The binder covers a largely acidic surface on a Streptomyces N-acetyltransferase, formed by two helical stretches and the loop that follows each. The binder is a nanobody of 113 residues, numbered sequentially along its chain rather than by an antibody scheme. All structures and binding effects here are computed, and none is measured.

Target: MTRHPRSTRPESGAAPAFHATSAGRPAGPRELLIRDAADREIGRIEFRLCRACGTGHVESVTVAPSWQGQGLAREALHRILPDDLALTWTTSRQTGQGRAFFAAVTEETGIDFPAGQPGCVHLREPG

Starting nanobody: DVQLQASGGGSVQAGGSLRLSCVASQNISSMIAMGWYRQVPGSQRERVALINPQKTKYAGSVEGRFTISRDNAKNSIYLQMNNLKPEDSAVYYCRALYHRDYWGQGTQVTVSS

The predicted pose of the binder on its target:
């Protein structure tokens, strides 16, 4: 019956870990998972990439409330960007918090993340 | 992680030119963005120029006078600063964004009238 205390930072100095899932097909749904030192999921990005068309789409960005404000969503977003191909990105509908998040990312990276339909048909294909 | 070495600062007269260099310890082709920032004592650090694989951006006060460039083979970015003015005097920092921000130690630029 022992539970880990709630933490706003890694307890042992270990940074949260990021783990990407594989897509079942080239432009299929992918996730980047954020886990704390106890291997519990504290956030994720759901997204797709189409390398053939040079397009990407972010479906959702989620960070547990107790972990917000530490740059984890921003770091997760940086990690989904391919380091060998510049993509044109879109996102699902953005909340007020989502708009602020993507605006800050655009300011720091120069990469635009407008809300809208995925940029190619491959990103809209069923799973 | 990423280490950045900035150089090329110095003292020049107004109207002069300087070229700043920043060498990264990793392949810069994988950086999300890189840039130059500057700071005078007592003020916040301001972005001067940003470069990513698709475009460059400049602060309005330097547009047309400064040019950021990248050389992937040398793992370096540069800032060519022409027609320098006394208000350009500052410590200039290079920045690389990979998964997190990384900053160089800065190089002083002093422009005398």
């Amino acid at each position: 019956m022992t539970r880990h205390p709630r933490s706003t930072r890694p307890e042992s100095g270990a940074a949260p870990a990021f783990h990407a899932t594989s897509a079942g097909r080239p432009a299929g749904p992918r996730e980047l998972l954020i886990r704390d030192a106890a291997d519990r999921e504290i956030g994720r990005i759901e997204f797709r990439l189409c390398r053939a068309c040079g397009t990407g789409h972010v479906e959702s960005v989620t960070v547990a409330p107790s972990w917000q404000g530490q740059g984890l969503a921003r770091e997760a977003l940086h990690r989904i960007l391919p380091d060998d191909l510049a993509l044109t990105w879109t996102t699902s509908r953005q909340t007020g918090q989502g708009r602020a998040f993507f605006a800050a990312v655009t300011e720091e990276t120069g990469i635009d993340f407008p809300a809208g339909q995925p940029g190619c048909v491959h990103l809209r294909e069923p799973g | 992680d990423v280490q950045l070495q900035a150089s090329g600062g110095g003292s020049v007269q107004a109207g002069g030119s300087l070229r700043l260099s920043c060498v990264a310890s990793q392949n810069i082709s994988s950086m999300i963005a890189m840039g130059w920032y500057r700071q005078v004592p007592g003020s916040q650090r301001e972005r001067v120029a940003l470069i990513n694989p698709q475009k460059t951006k400049y602060a309005g006060s330097v547009e047309g006078r400064f040019t950021i460039s990248r050389d992937n083979a040398k793992n370096s970015i540069y800032l060519q600063m022409n027609n320098l003015k006394p208000e350009d005097s500052a410590v200039y920092y290079c920045r690389a964004l990979y998964h997190r921000d990384y900053w160089g130690q800065g190089t002083q630029v002093t422009v005398s009238s």

Each candidate mutates the running best, which is initially the starting nanobody.

## Candidate 1: H99E

Binder H99, in CDR3, lies against target R79 and hydrogen-bonds through its backbone to H78. With glutamate here, predicted affinity decreases sharply, and the starting design stays. No reliable pose emerges. Losing the ring and adding negative charge near target E75 may both contribute.

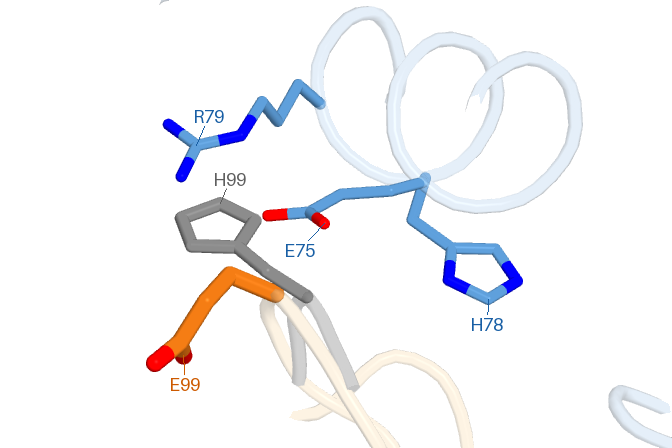
H99E overlaid on the earlier pose near E75, H78 and R79, with the old side chain gray, the new one orange and target residues blue. Each close-up shows one of several predicted models, with close polar atoms joined by dashes; the text follows the consensus of the predictions, so the two can differ.

## Candidate 2: S30R, I32M, K55T, R100H

In CDR1, S30 touches target D83, while I32 rests on H78, L81 and T109. K55 in CDR2 hydrogen-bonds to the target's G110 backbone and pairs with D112, and R100 in CDR3 pairs with E75. The combination scores far below the running best and is dropped. Its placement is uncertain; giving up two salt bridges is a plausible cost, but no mutation can be singled out.

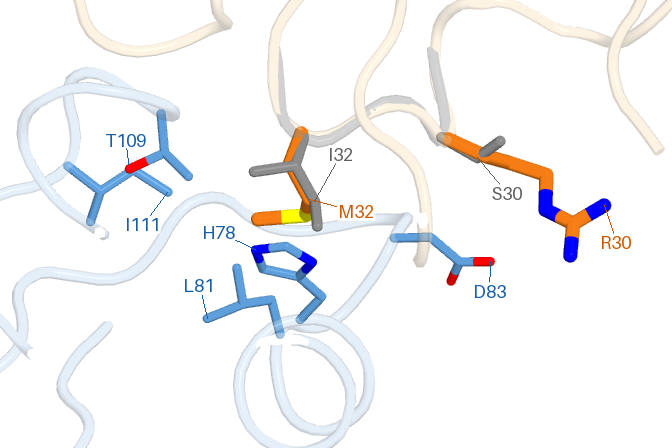
I32M and S30R overlaid on the earlier pose near target H78, L81, D83 and T109.

## Candidate 3: H99Y

Tyrosine replaces the histidine that meets target H78 and R79. This candidate is predicted to bind better and becomes the running best. Y99 keeps the same backbone hydrogen bond and packing partner, so the contacts alone do not explain the gain. A larger aromatic face may suit the arginine.

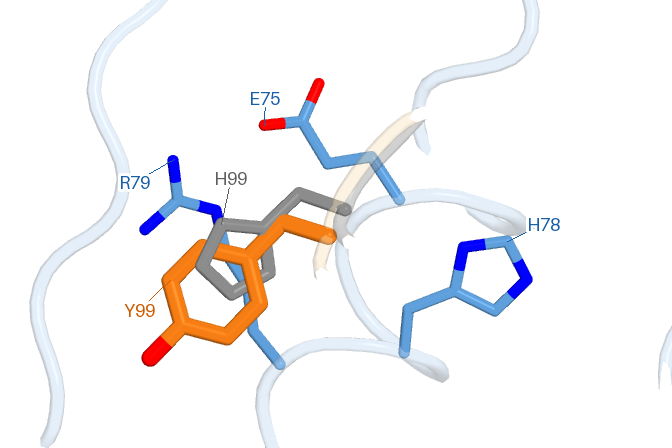
H99Y beside target E75, H78 and R79.

## Candidate 4: I32N

Binder I32, nestled among target H78, L81 and T109, becomes a polar asparagine. The mutation is predicted to impair binding severely and is not kept. The model cannot place the binder with confidence, suggesting that in this background asparagine does not make up for the lost nonpolar packing.

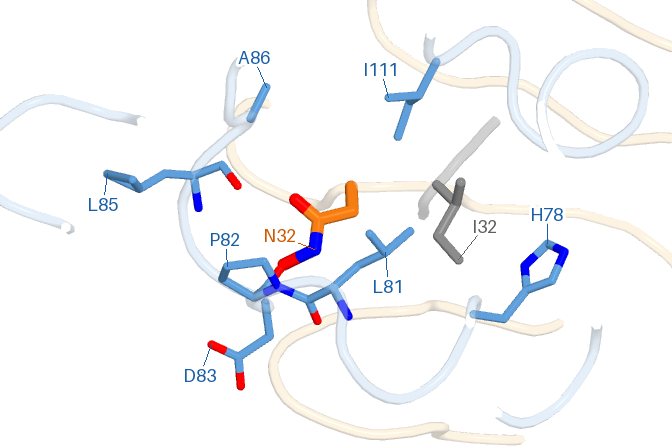
I32N with target residues including H78, L81 and I111.

## Candidate 5: I32L

The same isoleucine, touching target H78, L81 and T109, becomes its isomer leucine. Predicted affinity decreases greatly, leaving the running best unchanged. L32 still reaches H78 and L81 but loses T109. Shape apparently matters here, since hydrophobicity is nearly the same.

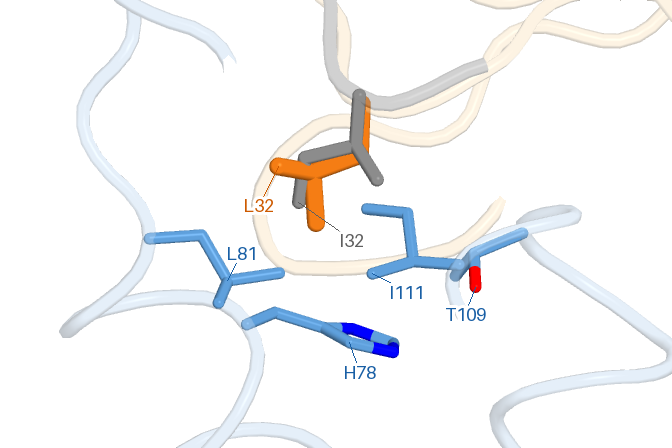
I32L among target H78, L81, T109 and I111.

## Candidate 6: S30D

Binder S30 sits against target D83. With aspartate in its place, the candidate is predicted to bind much worse and is set aside. There is no dependable pose, although repulsion between neighboring carboxylates is a reasonable explanation.

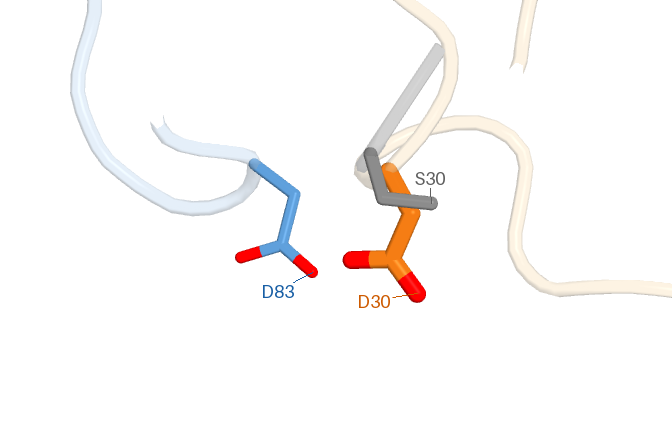
S30D overlaid on the earlier pose beside target D83.

## Candidate 7: P53V

P53 in CDR2 only grazes target A86. Valine leaves predicted affinity essentially unchanged, so proline stays. V53 does rest against A86, but this small nonpolar contact seems to add little.

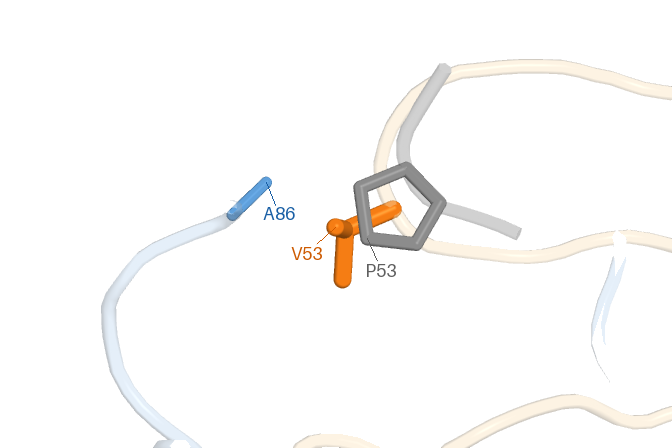
P53V next to target A86.

## Candidate 8: I32V, L97S, R100M, D101Q

Alongside I32 and its contacts with target H78, L81 and T109, three CDR3 residues change. L97 lies on H78 and E108, while R100 and D101 form salt bridges with E75 and R74, respectively. The set scores far below the running best and is discarded. No trustworthy pose remains. Shrinking two hydrophobic side chains and removing two charges could each contribute.

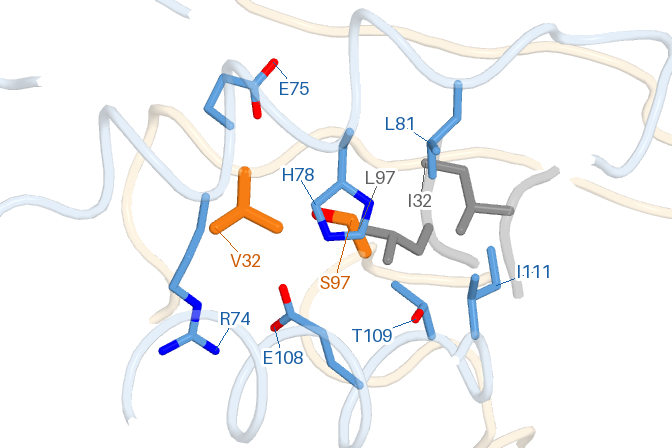
L97S and I32V with target residues including H78, L81, E108 and T109.

## Candidate 9: L50F

L50 in CDR2 leans on target T109. Phenylalanine is predicted to impair binding heavily, and leucine is retained. The complex is not confidently modelled, perhaps because a rigid ring needs more room than this helix end offers.

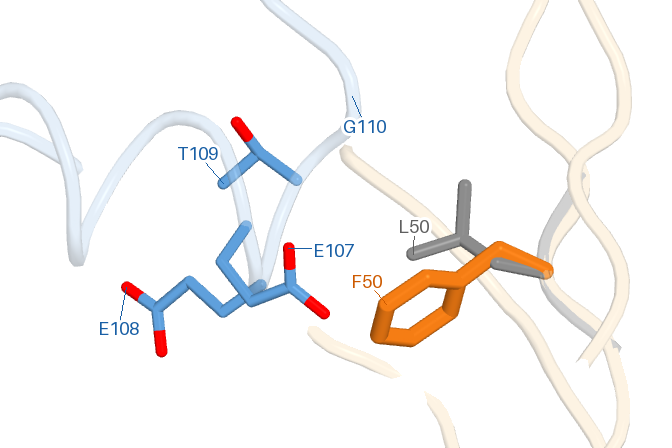
L50F overlaid on the earlier pose near target E107 through G110.

## Candidate 10: K55F

Binder K55 lies against target G110, hydrogen-bonds to its backbone and forms a salt bridge with D112. Predicted affinity decreases steeply with phenylalanine, so lysine stays. The pose is unresolved, but a phenyl ring can supply neither polar interaction, which probably explains the loss.

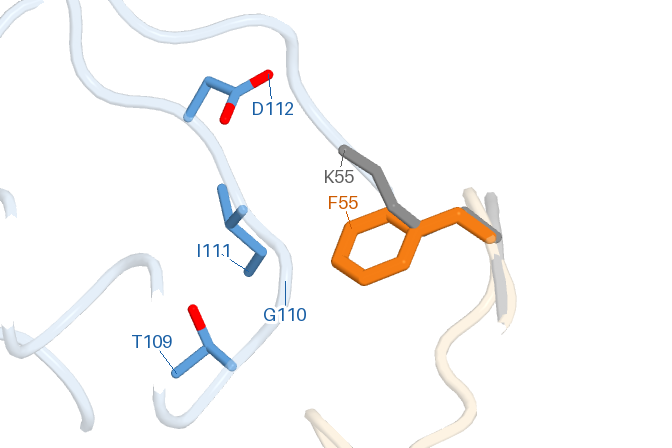
K55F overlaid on the earlier pose near target T109 through D112.

## Candidate 11: Y99D

Binder Y99 rests on target R79, with its backbone bonded to H78. The aspartate version is predicted to bind far worse and is not adopted. The binder shifts, and D99 only brushes target R6, R9, E75, H78 and R79. Together with H99E, this suggests that the site prefers a ring to a carboxylate, despite the nearby arginine.

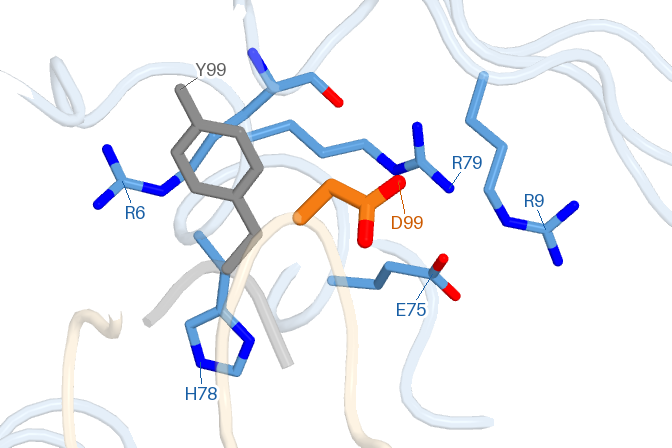
Y99D with target R6, R9, E75, H78 and R79.

## Candidate 12: S30N, A33H, Y98H, Y99D

Binder S30 touches target D83, and A33 touches T109. Y98 skims H78 and D83, while Y99 engages H78 and R79. This combination scores well below the running best, which stands. No convincing pose is found. Y99D is very costly on its own, so little can be inferred about the other mutations.

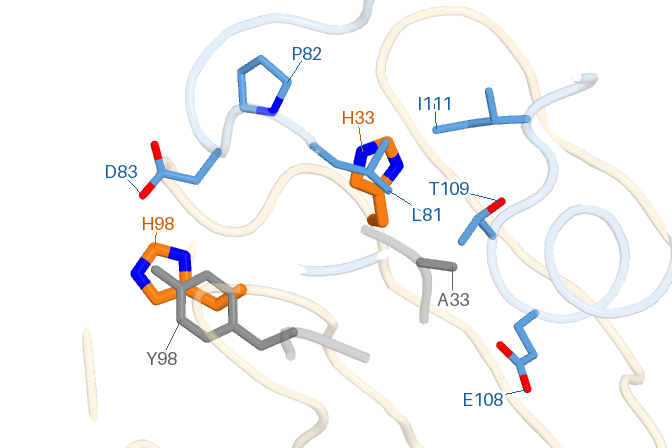
A33H and Y98H with target residues including L81, D83 and T109.

## Candidate 13: N52H

N52 in CDR2 hydrogen-bonds to the backbone of target T109. With histidine, predicted affinity decreases markedly, and the mutation is dropped. The binder's position is uncertain; the bulkier ring may be unable to reproduce the amide's bonding geometry.

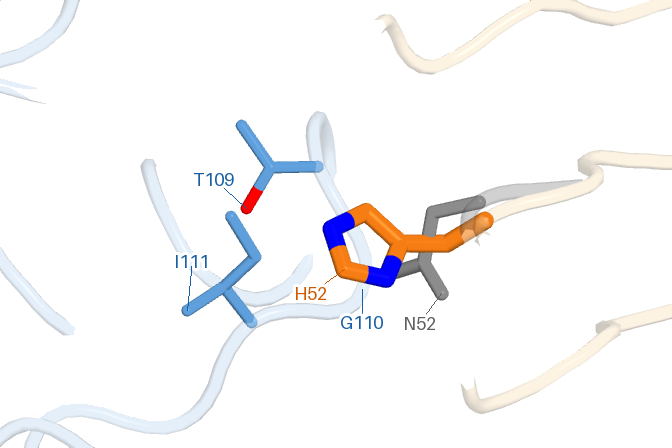
N52H overlaid on the earlier pose near target T109, G110 and I111.

## Candidate 14: N52S

Serine now replaces the asparagine bonded to the target's T109 backbone. It is predicted to bind much worse, so N52 remains. Again there is no reliable pose. With both larger and smaller polar replacements faring poorly, asparagine's particular reach seems important.

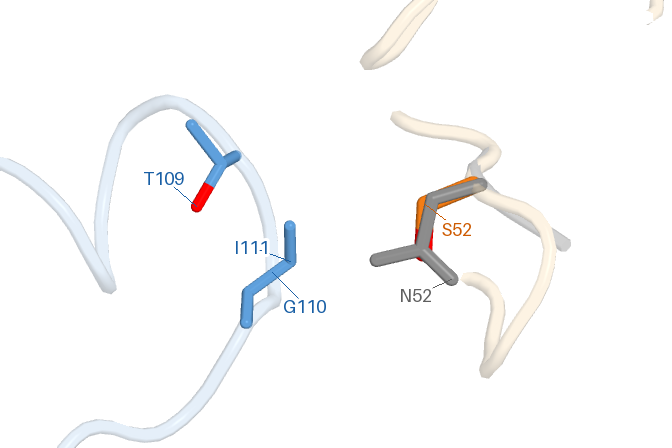
N52S overlaid on the earlier pose near target T109, G110 and I111.

## Candidate 15: P53R

Binder P53, in only faint contact with target A86, becomes arginine. The mutation is predicted to improve binding and joins Y99 in the running best. R53 hydrogen-bonds to the target's D83 backbone and lies against D83 and A86. Since valine's contact with A86 brings no gain, the benefit likely comes from a long, positive hydrogen-bond donor reaching the acidic loop.

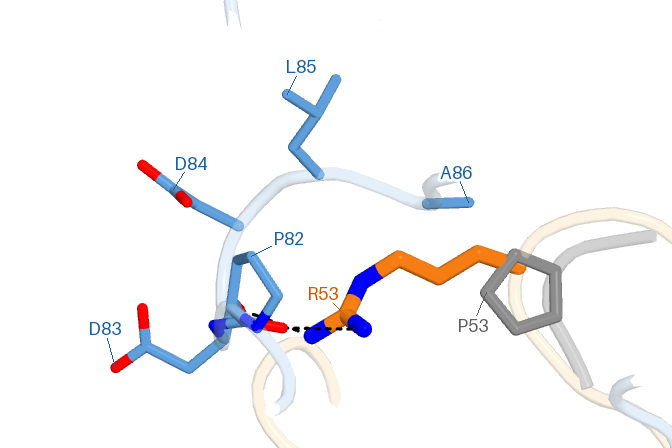
P53R along the target loop from P82 to A86.

## Candidate 16: S29F, I32N, Y98R, D101S

Binder S29 and Y98 make only glancing contact with target D83 and H78, respectively. I32 rests on H78, L81 and T109, and D101 pairs with R74 but sits near the like-charged E108. The combination scores above the running best and replaces it.

F29 lies against target D84, N32 hydrogen-bonds to the H78 backbone while touching L81, and R98 forms a salt bridge with D83. S101 makes no lasting contact, giving up both the salt bridge and the potential repulsion. Elsewhere, binder L50 gains contact with G110, and R100 no longer sits close to the target's positive R79. No single mutation can take the credit. I32N is very costly alone in an earlier background, so its accompanying mutations, or R53, may be what accommodates it.

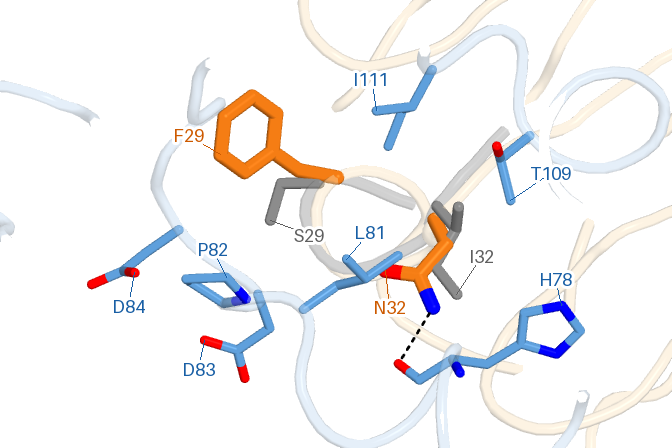
I32N and S29F with target residues including H78, L81, D83 and D84.

## The final design

The last candidate is the best overall, with a confidently modelled interface, and is predicted to bind far better than the start. It carries S29F, I32N, P53R, Y98R, H99Y and D101S.

Final nanobody: DVQLQASGGGSVQAGGSLRLSCVASQNIFSMNAMGWYRQVPGSQRERVALINRQKTKYAGSVEGRFTISRDNAKNSIYLQMNNLKPEDSAVYYCRALRYRSYWGQGTQVTVSS

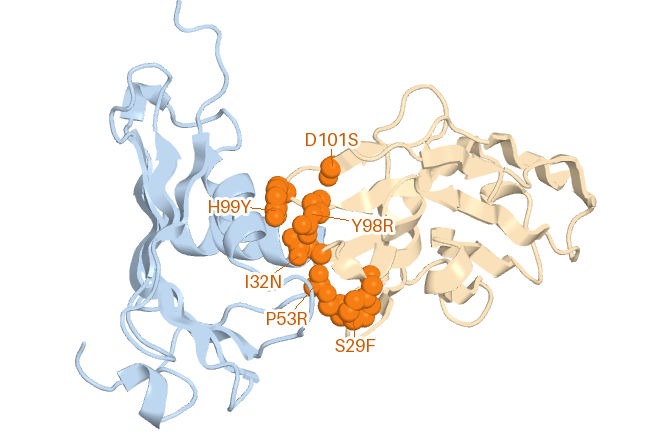
The final complex, with the target pale blue, the binder pale orange and side chains that differ from the start as orange spheres.

## What this target wants

Along target E107 to D112, the predictions favor hydrogen-bond donors that meet exposed backbone. Binder N52 bonds to T109, and K55 bonds to G110 while pairing with D112. Framework R47 and CDR3 R95 engage E107 and E108, though neither is varied. A33 and L50 supply compact packing on T109. Avoid an aromatic ring at 50 or 55, and histidine or serine at 52.

At the target's P82 to A86 loop, the predictions favor arginine at binder position 53. R98 and F29 add contacts there, but are supported only as part of a combination. Avoid aspartate at 30, next to target D83.

Around target H78 and R79, the predictions favor tyrosine at binder position 99 and disfavor acidic side chains there, while L97 bridges H78 and E108. Position 32 depends on context: isoleucine fares better than leucine or asparagine in single swaps, and asparagine is favored only together with the other mutations of the final design.